Substitutions in a minibinder against a pyridoxamine 5'-phosphate oxidase family protein

The target, a pyridoxamine 5'-phosphate oxidase family protein from Microbacterium: MSSAQDDREVEELPTGECWRLLEIADIGRLAVTHGDGGPDVYPVNFIAHQGRIYLRSGAGPKLRSMIANPAVAIEVDGEEDGFHWSVVVRGVAARTEVDSEILASGAARLVSHEPARKPHVLRITPDSVTGRRFAKRSTPGEPTPPGRGAPPTDAPGKPKPIPHFPPPWQR

The starting binder, 70 residues long: LRLRDLSRAQIEQIVRDYMAALRNSVAVTARALRAVAEQGGDPEEAAEIRDSYRDNLELAKEDFLDRLFQ

This is the structural model for those sequences.
Amino acid sequence: MSSAQDDREVEELPTGECWRLLEIADIGRLAVTHGDGGPDVYPVNFIAHQGRIYLRSGAGPKLRSMIANPAVAIEVDGEEDGFHWSVVVRGVAARTEVDSEILASGAARLVSHEPARKPHVLRITPDSVTGRRFAKRSTPGEPTPPGRGAPPTDAPGKPKPIPHFPPPWQR
Amino acid sequence: LRLRDLSRAQIEQIVRDYMAALRNSVAVTARALRAVAEQGGDPEEAAEIRDSYRDNLELAKEDFLDRLFQ
């Protein structure tokens, strides 16, 4: 973390902010390793919950790639408060049995009309989470926001997904 | 349980894919366990990574058998 001005006022996001943004988003780009060693990228609907990423998959090249090499990454982006943001989660994909309550809650935020054709639930256990945001520059006359001071950088190998914020259902 | 009508080349590719999946699962798991150890060795996170390894081995075996048998 050396200079914020070299990256056109890019601001790095703390790990907690990364997970907050992931929990409100619903579509990302899953990167996997193709059989020839090159990358493949698939749009996926997902749920972020308690420091993990969950997604459904059917049979096909995406699932076969994750079986062949479970090292994956997911990139998610969006807009908030005049900024574009992007979060990348790298980790290990595995098939899992997930509490149906968690899936049902996330299904309300995900557009999935074919759960019977995507019977596998995969969990990505993160080994790094990085996030950045950029000022939108399409507004005439608005100054580019300066970067904040150096955000705290958690160790990039694993998130500490102990939420200190109450879940929405605990208000 | 019936073997699919596969060429020798198809069978060889299925076996190669299975062996690669096993090898990659070991490598990924070892890297993830090292990362947990470097970050304080949380036993619950280590257990989840070992469970993921077991689940990945089972999934790889299921895929292998599904590709060979109908």

The site on the target includes a helix end and loop, Ile67 to Pro70, and neighbouring strands that carry Arg52, Arg95 and Arg123. The binder lays two helices across it. All structures and changes in binding described here come from prediction rather than measurement.

Step 1 combines A21W, E62D and R67Q. Binder Ala21 rests against target Ile67 and Ala68, binder Glu62 forms a salt bridge with target Arg95, and binder Arg67 lies near the like charge of target Arg64. The variant is a far poorer predicted binder, with no reliable placement on the target. Tryptophan may be too large, or aspartate too short, but the effects cannot be separated.

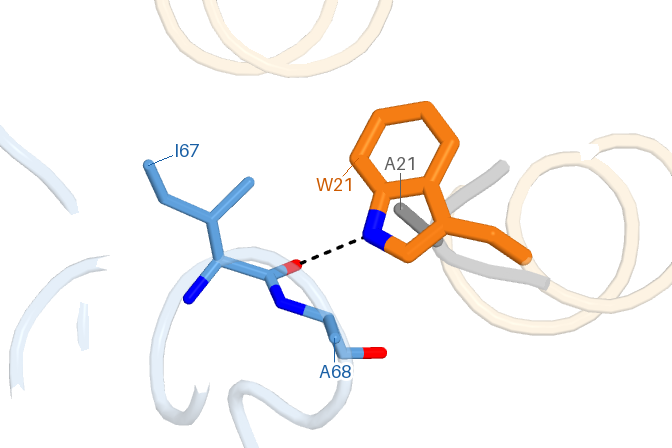
A21W beside target Ile67 and Ala68, with the old side chain gray, the new one orange and target residues blue. Here and below, any dashes link polar atoms that lie close in one sampled model; the description keeps to bonds found in a majority of the models.

Step 2 makes D51R in the binder's second helix, where Asp51 has no lasting contact with the target. This is a poorer predicted binder than the start, and its position becomes uncertain. Added positive charge may be unwelcome near an arginine-rich site, though no lost contact explains the result.

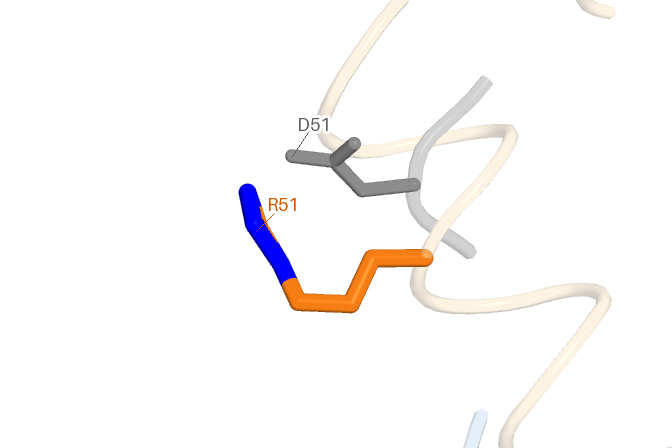
D51R, with no target residue near enough to draw.

Step 3 pairs Q39N with N56Y. Binder Gln39 has no regular partner, while Asn56 hydrogen-bonds to the target backbone at Ala93 and touches Ala94. The result is a much poorer predicted binder with no dependable pose. A tyrosine ring probably fits badly where a small amide meets the backbone, although Q39N may contribute.

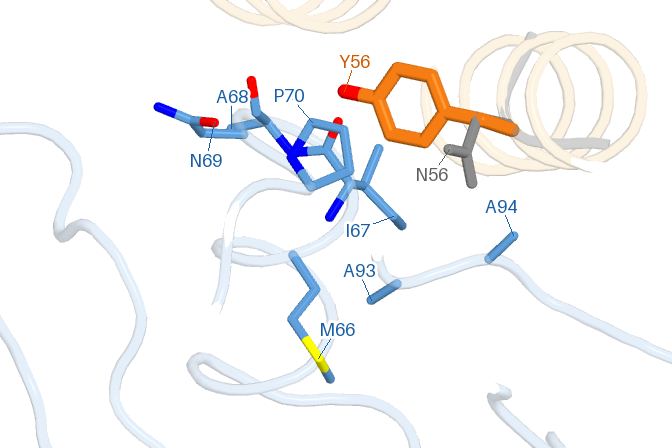
N56Y laid onto the earlier design's pose, among target residues including Pro70, Ala93 and Ala94.

Step 4 tries D51R again, now with D55E. In the starting binder, Asp51 has no partner and Asp55 only grazes target Arg95. The pair gives a far better predicted binder and becomes the best design so far. Glu55 forms a salt bridge with target Arg95, binder Glu48 gains a hydrogen bond to target Thr125, and Arg51 stays unengaged. Since D51R alone is unfavorable, the gain likely comes from glutamate's extra methylene, which brings its charge within reach.

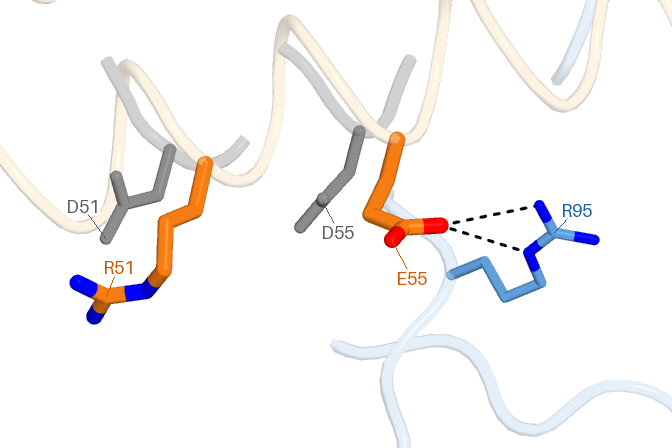
D55E and D51R, with target Arg95.

Step 5 introduces E45L in the second helix, replacing a glutamate that pairs with target Arg52. The variant is a better predicted binder, and the substitution is kept. Leu45 lies against target Pro126. Elsewhere, binder Ala21 loses touch with target Ile67, and binder Arg51 nears target Arg123. Nonpolar packing may be worth more than the old salt bridge, since binder Glu48 already engages that arginine.

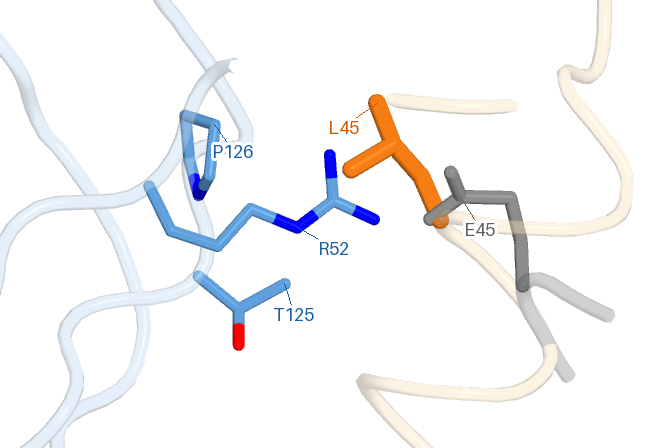
E45L, with target Arg52, Thr125 and Pro126.

Step 6 makes A32Y in the first helix, where Ala32 touches target Asp127. It yields a poorer predicted binder than the best design so far. Yet the tyrosine reaches target Val92 and both touches and hydrogen-bonds to the backbone stretch from Thr125 to Asp127. These contacts do not explain the loss; perhaps accommodating the ring costs more than they return.

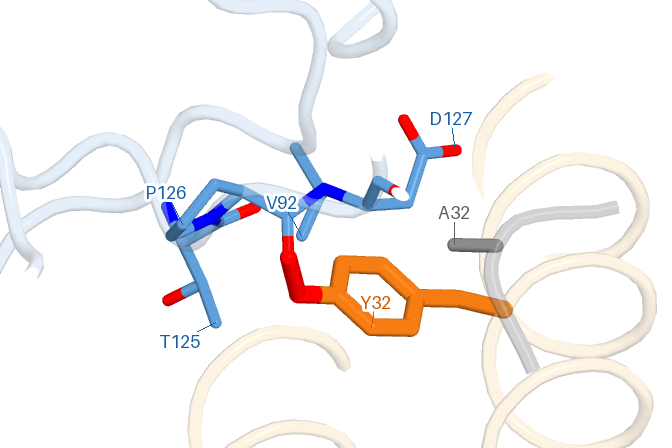
A32Y, with target Val92, Thr125, Pro126 and Asp127.

Step 7 combines E48R, E55P and E62L. All three binder glutamates pair with target arginines: Glu48 with Arg52 and Arg123, Glu55 now with Arg123, and Glu62 with Arg95. A far poorer predicted binder results, without a trustworthy pose. Lost salt bridges, a reversed charge and a helix-disrupting proline are all plausible causes.

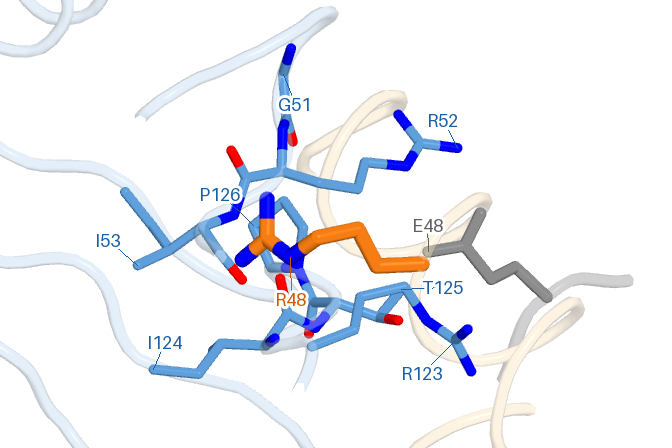
E48R laid onto the earlier design's pose, near target Arg52, Arg123 and Thr125.

Step 8 makes S52D and E55D. Both old residues engage target Arg123, Ser52 by a hydrogen bond and Glu55 by a salt bridge. The variant is a much poorer predicted binder. Asp52 pairs with target Arg123 and touches Ala94, but Asp55 merely brushes target Arg95, and binder Glu48 and Asn56 lose some packing. As in step 4, aspartate seems too short at position 55, though Asp52 may share the blame.

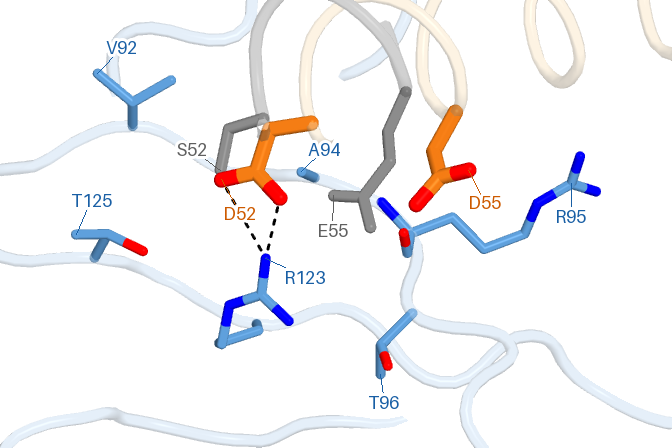
S52D and E55D, with target residues including Ala94, Arg95 and Arg123.

Step 9 tests A60V, at a second-helix alanine that scarcely reaches target Ile67. It is an equivalent predicted binder and is not carried forward. Valine makes the same glancing contact, suggesting that a little more bulk adds nothing here.

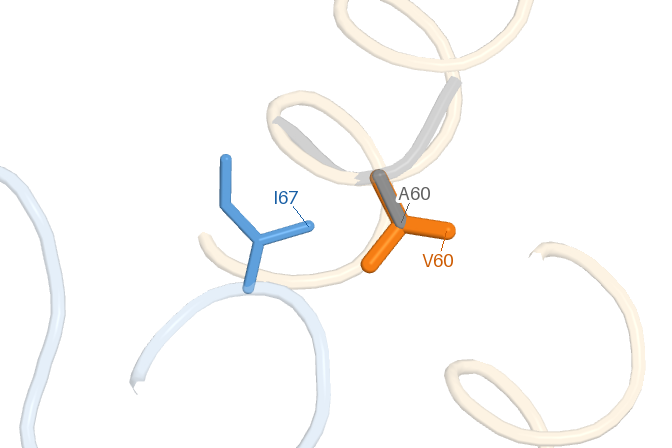
A60V beside target Ile67.

Step 10 brings together V28A, Q39R and K61R. Binder Val28 sits against target Pro70, Ala71 and Val92; binder Gln39 now hydrogen-bonds to the backbone of target Asp127; and binder Lys61 has no steady partner. This is a better predicted binder, and all three substitutions are retained. Ala28 gives up only the contact with Val92, Arg39 keeps the hydrogen bond and adds target Ser128, and Arg61 remains free. A smaller residue 28 may let the helix settle, but this step isolates no cause.

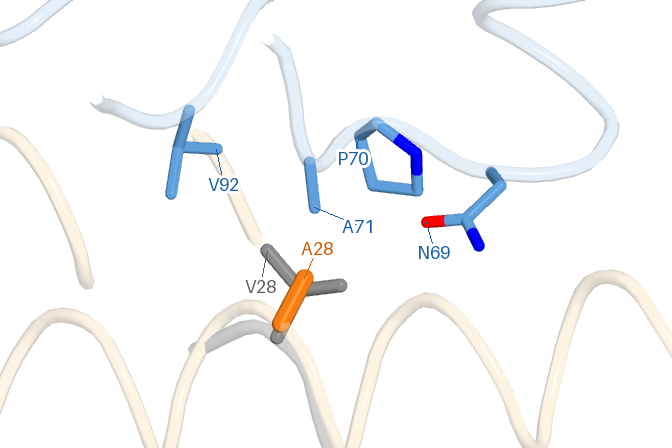
V28A, with target Asn69, Pro70, Ala71 and Val92.

Step 11 combines A21W, R39N and E48D. On the target, binder Ala21 touches Ala68, binder Arg39 meets Asp127 and Ser128, and binder Glu48 engages Arg52, Arg123 and Thr125. The outcome is a far poorer predicted binder that cannot be placed with confidence. Tryptophan is again suspect, as in step 1, but shortening Glu48 could also disrupt its salt bridges.

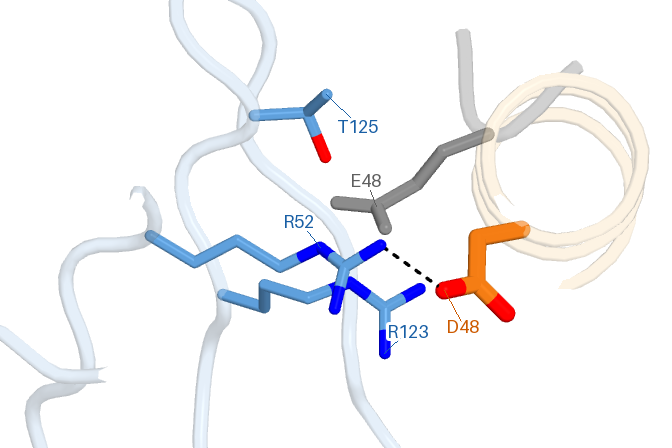
E48D, with target Arg52, Arg123 and Thr125.

Step 12 applies R39Q, removing the arginine that meets target Asp127 and Ser128. Predicted binding is about unchanged, and Arg39 stays. Glutamine keeps the backbone hydrogen bond without touching Ser128. The gain in step 10 therefore probably lies with the other substitutions, more plausibly V28A, which is at the interface.

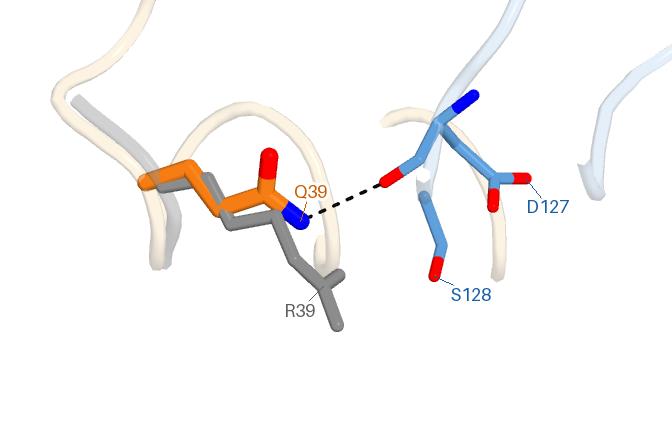
R39Q, with target Asp127 and Ser128.

Step 13 makes N24F in the first helix, where Asn24 hydrogen-bonds to the target backbone at Ala68 and touches Asn69. The variant is a poorer predicted binder. Phenylalanine still touches Asn69 but cannot supply the hydrogen bond. That loss apparently outweighs new contacts from binder Ser25 and Glu55 to target Pro70 and Arg95, respectively.

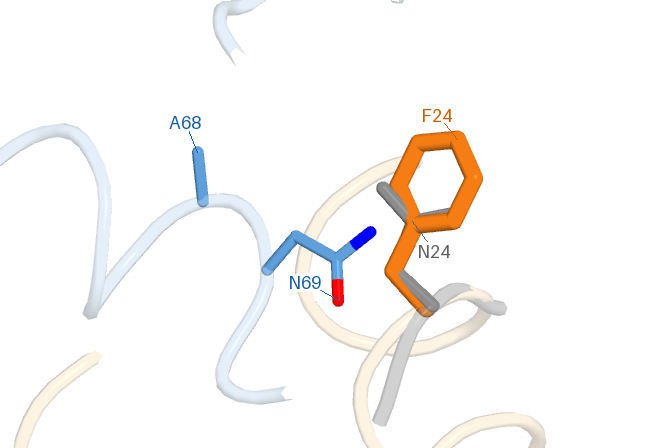
N24F, with target Ala68 and Asn69.

Step 14 pairs A21L with E62Y, replacing the alanine against target Ala68 and the glutamate paired with target Arg95. It produces a much poorer predicted binder with no well-defined pose. Crowding and a lost salt bridge are both reasonable explanations. Every variant that enlarges Ala21 fares badly, though always alongside other substitutions.

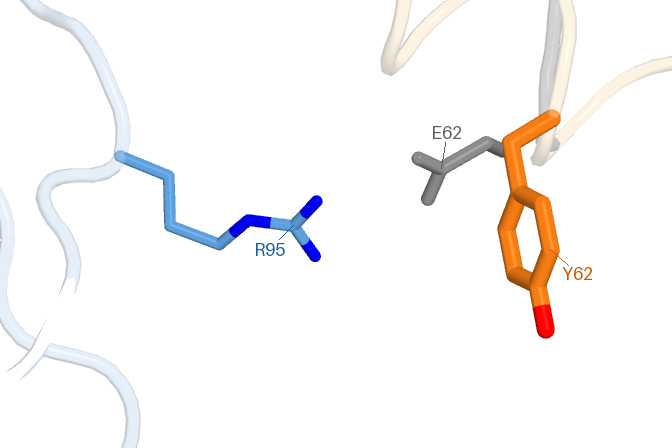
E62Y laid onto the earlier design's pose, beside target Arg95.

Step 15 tries R39T, again at the arginine contacting target Asp127 and Ser128. The variant is a comparable predicted binder and is not adopted. Threonine makes no persistent contact, so even the backbone hydrogen bond appears dispensable.

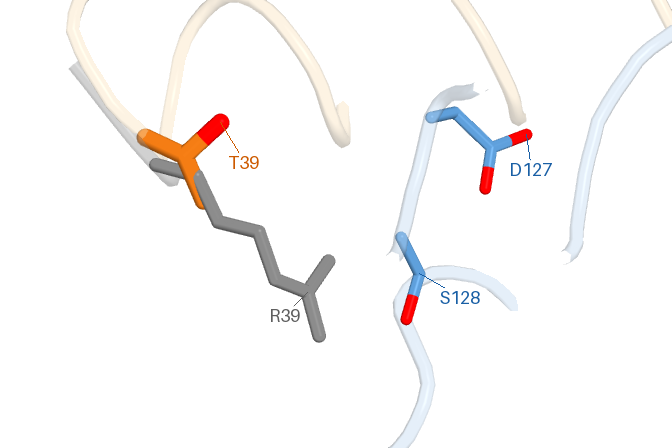
R39T, with target Asp127 and Ser128.

The best design overall comes from step 10. It carries V28A, Q39R, E45L, D51R, D55E and K61R, has a confidently modelled interface, and is a far better predicted binder than the start.

Its sequence: LRLRDLSRAQIEQIVRDYMAALRNSVAATARALRAVAERGGDPELAAEIRRSYRENLELAREDFLDRLFQ

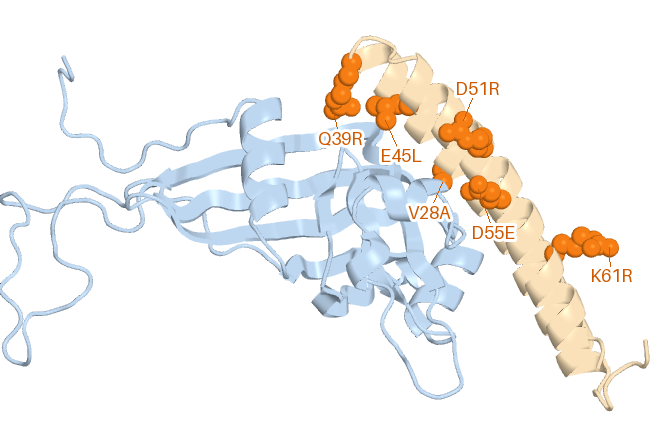
The final complex, with the target pale blue, the binder pale orange and side chains that differ from the start as orange spheres.

Against this target, the predictions favor a second helix with glutamates at binder positions 48, 55 and 62, facing target Arg52, Arg123 and Arg95. The evidence for side-chain length is clearest at 55. They also favor leucine at 45 against target Pro126, and compact hydrogen-bonding residues on the binder: Asn24 and, less certainly, Ser52 and Asn56. Along the first helix, alanine is preferred to tyrosine at 32 and appears to suit 21 and 28, while position 39 accepts arginine, glutamine or threonine. The changes to avoid are bulky side chains where the binder lies close to the target backbone, and shortening, removing or reversing the charged side chains at 48, 55 and 62.